User: The target is a WYL domain-containing protein from Pseudomonadota: MNYAQEQRLRFIDCMLVYYGRIGRKEVCDFFAVSGPTATRDFRLYSEVAPDNLVMDRASKAWIKSARFKRVYQ

The starting binder is a nanobody: QVQLVESGGGLVQAGGSLRLSCAASGSIISDSPVGWYRQAPGKQRDFLAVILPGGPTIYADSVKGRFTISRDNAKNTAYLQMNSLKVEDTAVYYCAALVNGGRFIIYWGQGTQVTVSS

Predicted complex (target, then binder):
Amino acid sequence: MNYAQEQRLRFIDCMLVYYGRIGRKEVCDFFAVSGPTATRDFRLYSEVAPDNLVMDRASKAWIKSARFKRVYQ
Amino acid sequence: QVQLVESGGGLVQAGGSLRLSCAASGSIISDSPVGWYRQAPGKQRDFLAVILPGGPTIYADSVKGRFTISRDNAKNTAYLQMNSLKVEDTAVYYCAALVNGGRFIIYWGQGTQVTVSS
């Protein structure tokens, strides 16, 4: 995992802490990265923290799970 | 409706410094991720830095160590301190805020020109 990708994972983690949700579109728009790049970011976040995310299919956002545990301080 | 206004741009010599400001209507700076971006002519907009709720900061590799993002919640303003400026830093600089009001909406400022002369 490179520096830039780790920083985007820190963003995902923080958004889950403060808002309980985050989507691929927000990562793409806010970091100016491609859809496939954002998809890989969420995949890697799920590998680091397998129990943190639940997909809400209606909104296509990832939602903080009941087992959520902050990865980055 | 959120409005963001950048200021502090201008002409500066290479090696110099500038501080950009991003003033927001309403009290969004403390509760929202706020980011800085730039766009040079003919190029795509580049991510530079973001300050997150709670205070963590994130930087693009290209500006890490030279640029510092901060905020002053009392003034509802975010800042980008730019040091050791290079000609390659010449661009229009934008701030943006990611606001959650049921769904996420990103609000953009109008931009401020930074020109770095050699």
């Amino acid at each position: 995992m490179n520096y830039a990708q780790e920083q985007r994972l820190r963003f995902i983690d923080c958004m889950l802490v403060y808002y309980g949700r985050i989507g691929r579109k927000e990562v793409c728009d806010f970091f100016a990265v491609s859809g496939p790049t954002a998809t890989r970011d969420f995949r890697l976040y799920s590998e680091v923290a397998p129990d943190n995310l639940v997909m809400d299919r209606a909104s296509k956002a990832w939602i903080k799970s009941a087992r959520f545990k902050r990865v980055y301080q | 409706q959120v409005q963001l206004v950048e200021s502090g741009g201008g002409l500066v010599q290479a090696g110099g410094s500038l501080r950009l400001s991003c003033a927001a209507s309403g009290s969004i700076i403390s509760d929202s991720p706020v980011g800085w971006y730039r766009q040079a002519p003919g190029k795509q907009r580049d991510f530079l830095a973001v300050i997150l709720p709670g205070g963590p900061t994130i930087y693009a590799d290209s500006v890490k160590g030279r640029f510092t993002i901060s905020r002053d919640n009392a003034k509802n303003t975010a800042y980008l301190q730019m040091n050791s400026l290079k000609v390659e830093d010449t661009a229009v600089y934008y701030c943006a805020a990611l606001v959650n009001g049921g769904r996420f909406i990103i609000y953009w400022g109008q931009g401020t020109q930074v020109t770095v002369s050699s």

Reply: All structures and binding effects here are computed predictions, not laboratory measurements.

User: Suppose the binder's tyrosine 59 goes to phenylalanine and phenylalanine 104 to tryptophan, numbering sequentially along each chain. What happens to binding?

Reply: Tyr59's backbone hydrogen-bonds to target Tyr3, and Phe104 in CDR3 lies against target Met15, Tyr19, Arg21, Ile22 and Glu26. Binding is predicted to weaken, so the starting design remains the current lead. Phe59 keeps its bond, but Trp104 loses Arg21 and Ile22, and binder Gly102 loses its backbone bond to Arg21. The larger ring may fit poorly, though neither change is isolated.

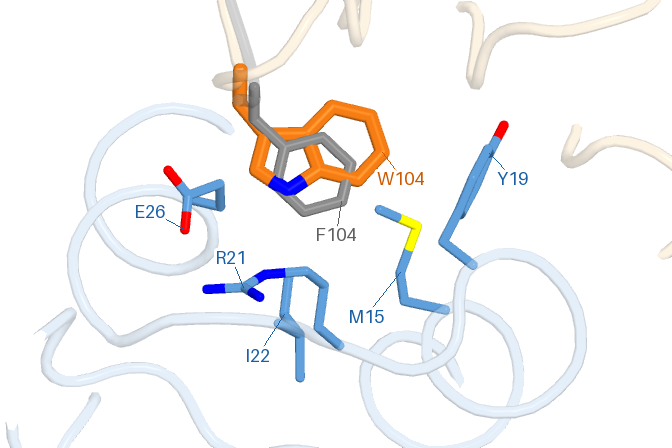
Phenylalanine 104 (gray) to tryptophan (orange), with target Met15, Tyr19, Arg21 and Glu26 in blue. Here and below, any dashes link polar atoms that lie close in one sampled model; the description keeps to bonds found in a majority of the models.

User: Does the binder attach better after serine 32 to tyrosine and alanine 96 to methionine?

Reply: Ser32 in CDR1 grazes target Tyr19, and Ala96 in CDR3 grazes target Phe30. The variant is predicted to attach less well and is dropped. Met96 settles against Phe30, but other binder residues lose contacts with target Phe11, Glu26 and Phe31, suggesting that added bulk displaces them.

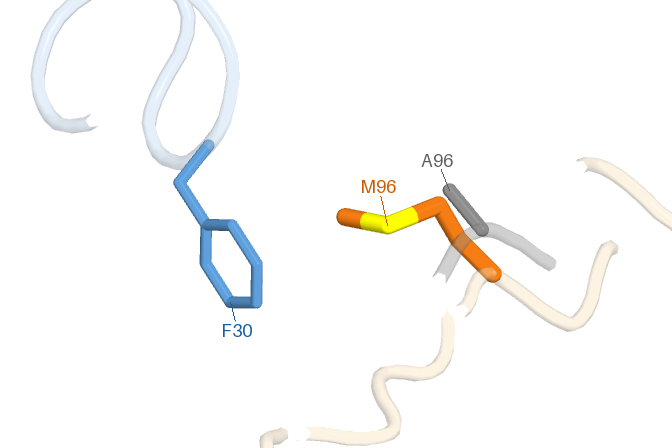
Alanine 96 to methionine, beside target Phe30.

User: Is the isoleucine 106 to arginine variant stronger or weaker than the current lead?

Reply: Ile106 in CDR3 brushes target Asp29 and Phe30. The variant is predicted to be far weaker. Arg106 hydrogen-bonds to Asp29's backbone, but packing elsewhere on target Phe11, Glu26 and Phe31 is lost, which may outweigh that bond.

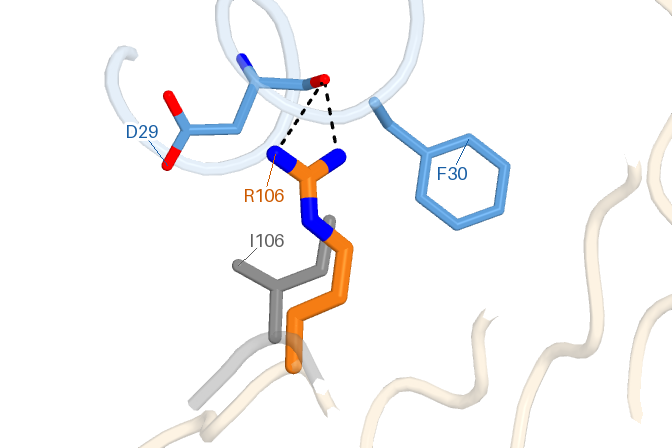
Isoleucine 106 to arginine, beside target Asp29 and Phe30.

User: Would proline 56 to isoleucine tighten or loosen the grip?

Reply: Pro56 in CDR2 has no lasting contact with the target. The modelled grip tightens, making this the current lead. Ile56 reaches target Cys14, so either hydrophobic contact or release from proline's backbone constraint could help.

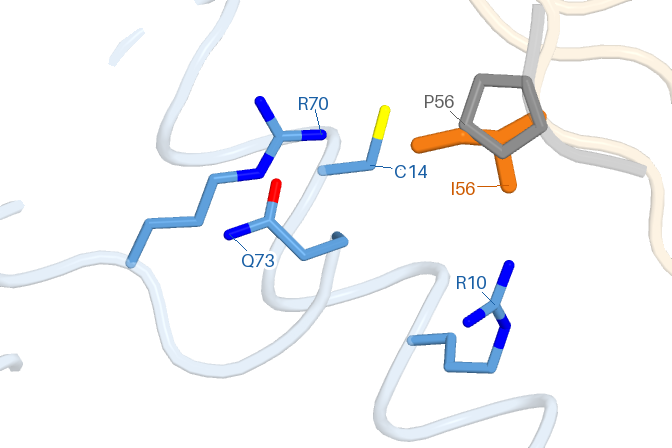
Proline 56 to isoleucine, near target Arg10 and Cys14.

User: Is leucine 52 to tyrosine harmful or helpful?

Reply: Leu52 in CDR2 rests on target Phe11 and Cys14. The change is predicted to be very harmful. Tyr52 keeps both partners, but binder Ile58 loses target Phe11 and Phe31, as though the ring crowds the patch.

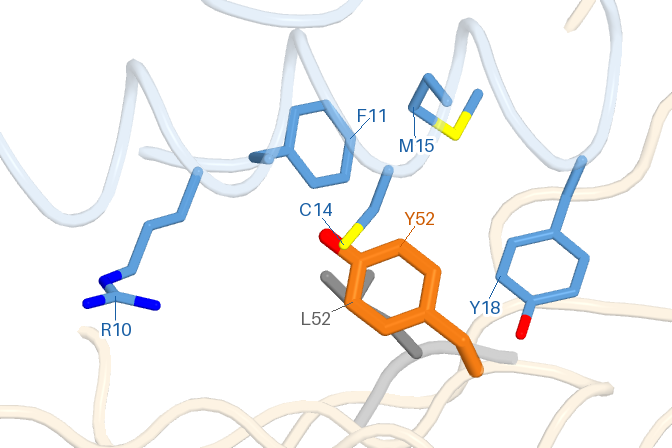
Leucine 52 to tyrosine, near target Phe11 and Cys14.

User: Suppose serine 30 to glycine is introduced. What happens?

Reply: Ser30 in CDR1 makes no stable target contact. Predicted binding improves, and this becomes the current lead. Gly30 makes none either, and binder Asp31 loses its backbone bond to target Tyr19, so the contacts don't explain the gain.

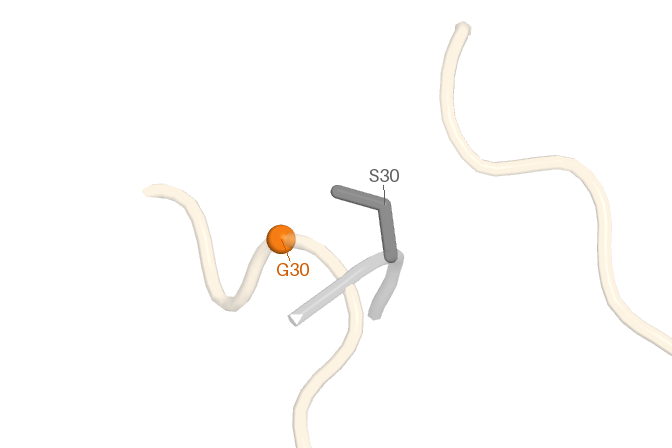
Serine 30 to glycine, with no target residue close enough to draw.

User: After isoleucine 58 to aspartate, does the binder attach better?

Reply: Ile58 in CDR2 sits against target Gln7, Phe11 and Phe31. Predicted attachment is far worse. Asp58 keeps Gln7 and forms a salt bridge with target Arg10, but leaves both aromatic rings. The charge pair apparently cannot replace hydrophobic packing.

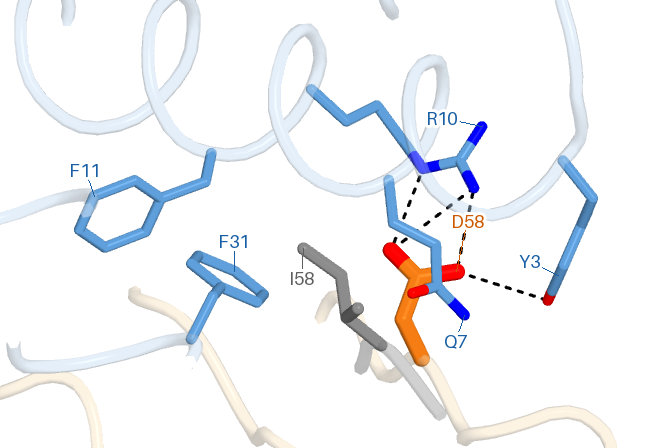
Isoleucine 58 to aspartate, near target Gln7, Arg10, Phe11 and Phe31.

User: Is a variant with valine 50 to leucine and isoleucine 58 to leucine stronger or weaker?

Reply: Val50 in CDR2 touches target Phe30 and Phe31, while Ile58 meets Gln7, Phe11 and Phe31. The variant is predicted to be stronger and becomes the current lead. Those contacts persist, with Leu50 adding target Phe11 and Leu58 adding Arg10, and binder Tyr59 gains a backbone bond to Gln7. The leucines probably fill this surface better, though neither can be credited alone.

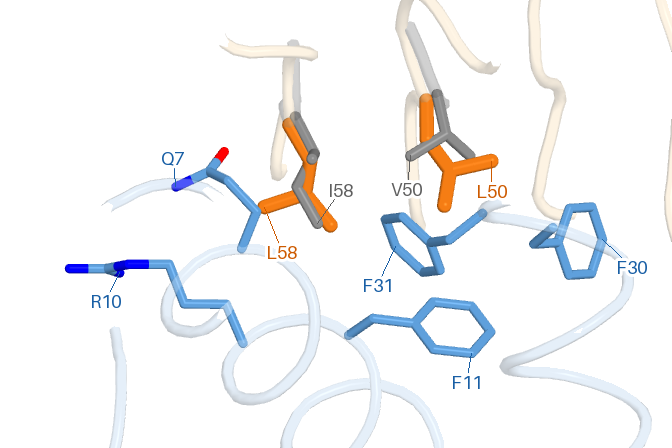
Valine 50 and isoleucine 58 to leucine, near target Arg10, Phe11, Phe30 and Phe31.

User: Would isoleucine 56 to methionine tighten or loosen the grip?

Reply: Ile56 leans on target Cys14. The computed grip is about the same, so isoleucine stays. Met56 touches target Arg10 instead, suggesting that the Cys14 contact is replaceable.

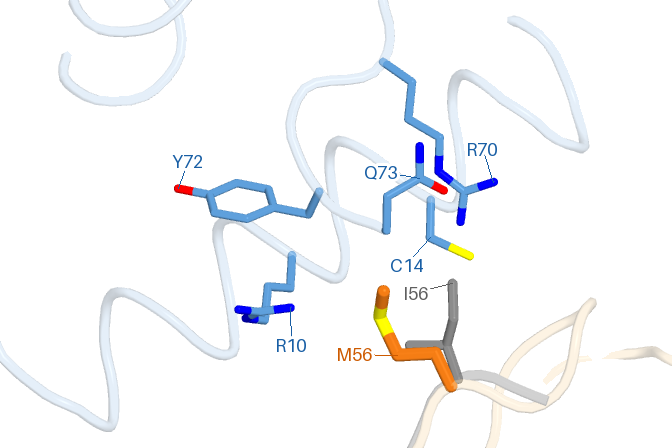
Isoleucine 56 to methionine, near target Arg10 and Cys14.

User: Is leucine 52 to valine harmful or helpful?

Reply: Leu52 still contacts target Phe11 and Cys14. The change is harmful, according to the prediction. Val52 keeps the same partners, so contacts alone don't explain it, but a shorter side chain may fit less snugly.

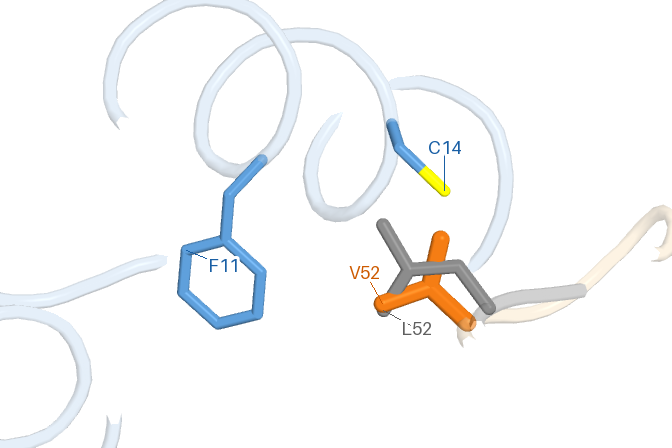
Leucine 52 to valine, beside target Phe11 and Cys14.

User: Suppose serine 32 goes to alanine. What happens to binding?

Reply: Ser32 only skims target Tyr19. Little change is expected, and serine stays. Ala32 skims it too, so the hydroxyl seems dispensable.

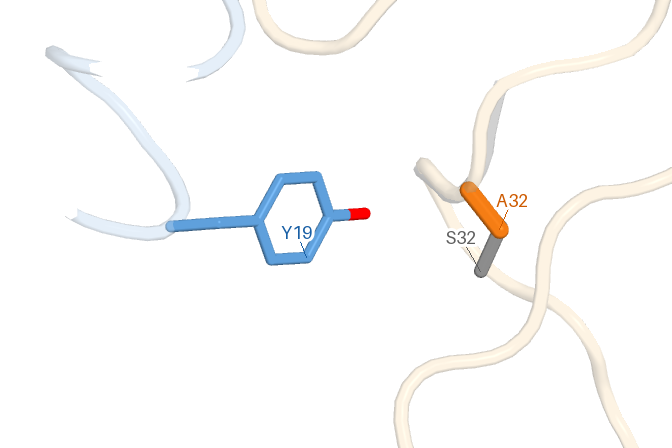
Serine 32 to alanine, beside target Tyr19.

User: Does the binder attach better after glycine 54 to glutamate and threonine 57 to asparagine?

Reply: In CDR2, Gly54 lightly touches target Tyr18, and Thr57 target Gln7. The variant is predicted to attach less well. Glu54 hydrogen-bonds to Tyr18 and Asn57 still grazes Gln7, but binder Pro53 loses target Tyr19. Replacing glycine may strain the loop, although this trial cannot separate the changes.

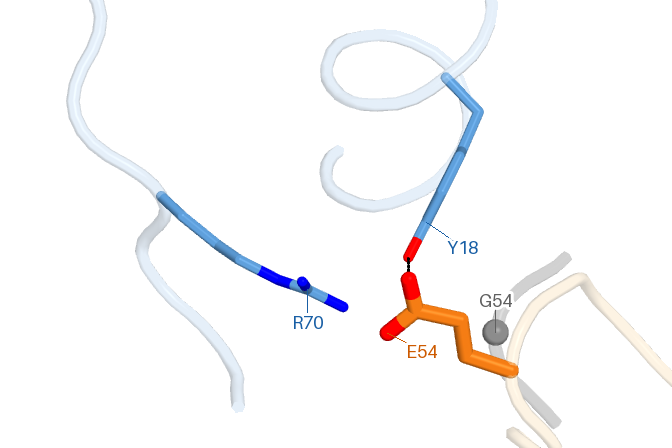
Glycine 54 to glutamate, near target Tyr18 and Arg70.

User: Is the arginine 103 to glutamate variant stronger or weaker?

Reply: Arg103 in CDR3 just brushes target Arg21. Predicted binding is on par with the current lead, which stays. Glu103 also makes only glancing contact, perhaps too little for the opposite charges to matter.

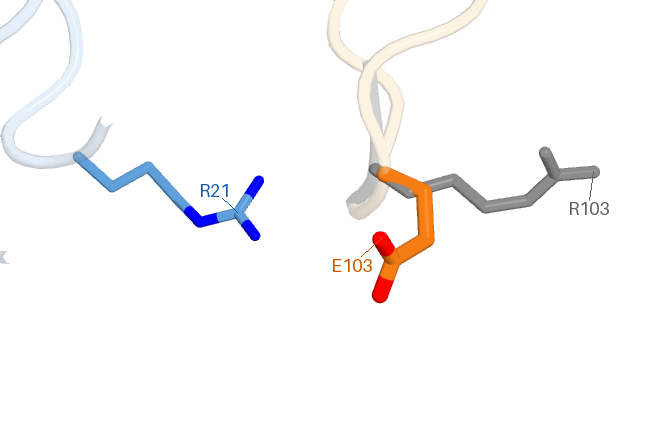
Arginine 103 to glutamate, beside target Arg21.

User: Would isoleucine 56 to threonine with asparagine 100 to aspartate tighten or loosen the grip?

Reply: Ile56 touches target Cys14, while Asn100 in CDR3 rests on target Tyr19 and hydrogen-bonds to Arg21. The modelled grip hardly shifts, so neither change is kept. Thr56 leaves Cys14. Asp100 forms a salt bridge with Arg21 as binder Gly102 loses its bond there, possibly an even trade.

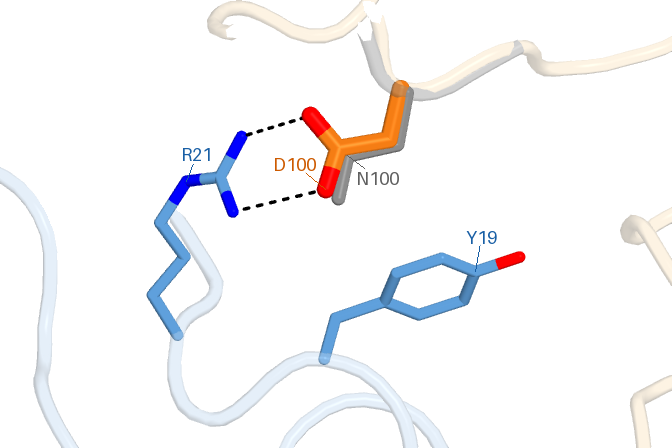
Asparagine 100 to aspartate, beside target Tyr19 and Arg21.

User: Is isoleucine 56 to valine harmful or helpful?

Reply: Ile56 lies against target Cys14. The change is predicted to be neutral, so isoleucine stays. Val56 keeps that contact. With several side chains tolerated here, the earlier gain may owe most to removing proline.

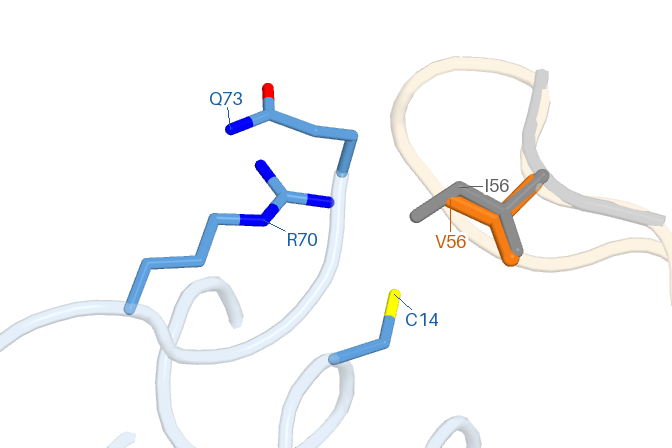
Isoleucine 56 to valine, near target Cys14, Arg70 and Gln73.

User: Suppose leucine 52 goes to phenylalanine and tyrosine 59 to leucine. What happens?

Reply: Leu52 meets target Phe11 and Cys14, and Tyr59's backbone bonds to target Tyr3 and Gln7. Predicted binding weakens greatly. Leu59 keeps both bonds and Phe52 adds target Met15 and Tyr18, but binder Leu50 loses target Phe31 and binder Asn100 loses target Tyr19. Crowding at 52 would match the tyrosine trial, though Leu59 may contribute.

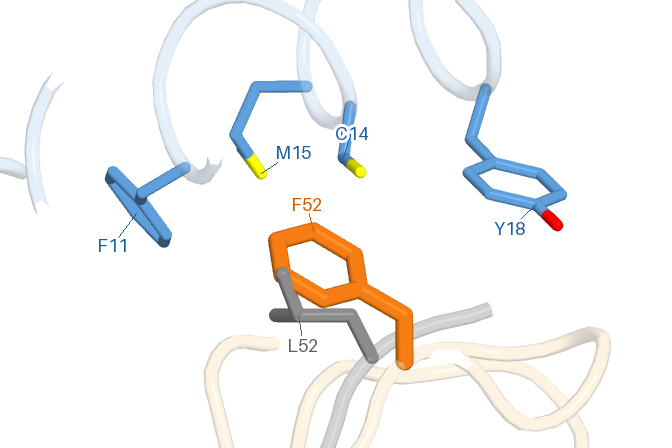
Leucine 52 to phenylalanine, near target Phe11, Cys14, Met15 and Tyr18.

User: Does the binder attach better after asparagine 100 to aspartate alone?

Reply: Asn100 contacts target Tyr19 and Arg21. Predicted attachment is about as before, so asparagine stays. Again a salt bridge to Arg21 appears and binder Gly102's bond disappears, and the two may cancel.

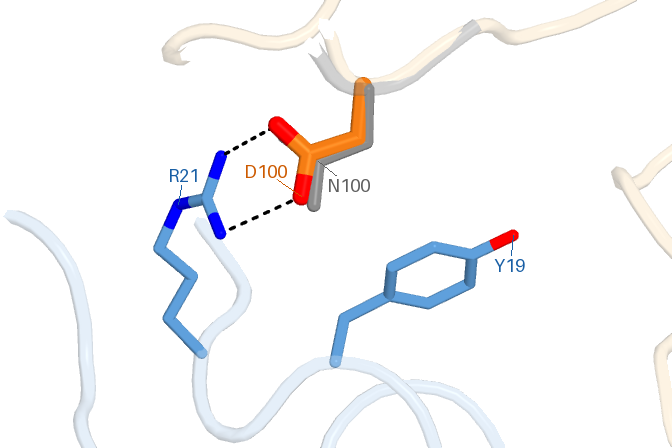
Asparagine 100 to aspartate, with target Tyr19 and Arg21.

User: Which design is best overall?

Reply: It carries serine 30 to glycine, valine 50 to leucine, proline 56 to isoleucine and isoleucine 58 to leucine. It is predicted to bind far better than the start, with a confidently modelled interface.

Its sequence is: QVQLVESGGGLVQAGGSLRLSCAASGSIIGDSPVGWYRQAPGKQRDFLALILPGGITLYADSVKGRFTISRDNAKNTAYLQMNSLKVEDTAVYYCAALVNGGRFIIYWGQGTQVTVSS

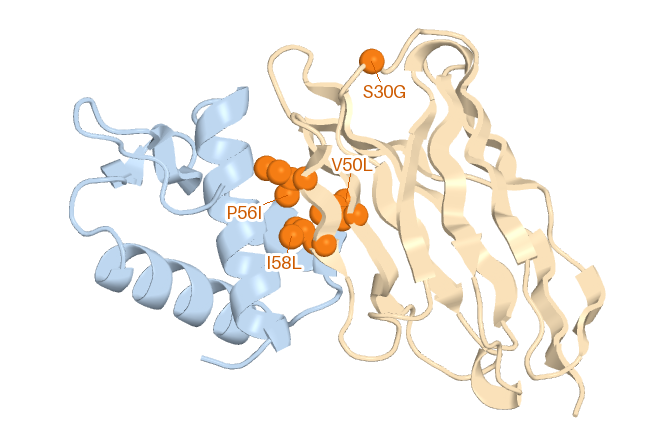
The final complex, with the target pale blue, the binder pale orange and the changed side chains as orange spheres.

User: What does this target want from a binder?

Reply: The predictions favor well-fitted hydrophobic side chains against the target's helical Phe11, Cys14, Phe30 and Phe31. Binder leucines 50, 52 and 58 cover this patch, supported by framework Tyr37 and Phe47 and by Leu98. Binder Phe104 covers target Met15, Tyr19, Arg21 and Glu26, while binder Tyr59, Asn100 and Gly102 supply hydrogen bonds. Glycine is favored at binder position 30, and isoleucine, valine or methionine over proline at 56.

The predictions argue against an aromatic ring or valine at binder position 52, aspartate at 58 and arginine at 106. In these trials, preserving the packing appears to matter more than adding a salt bridge or hydrogen bond.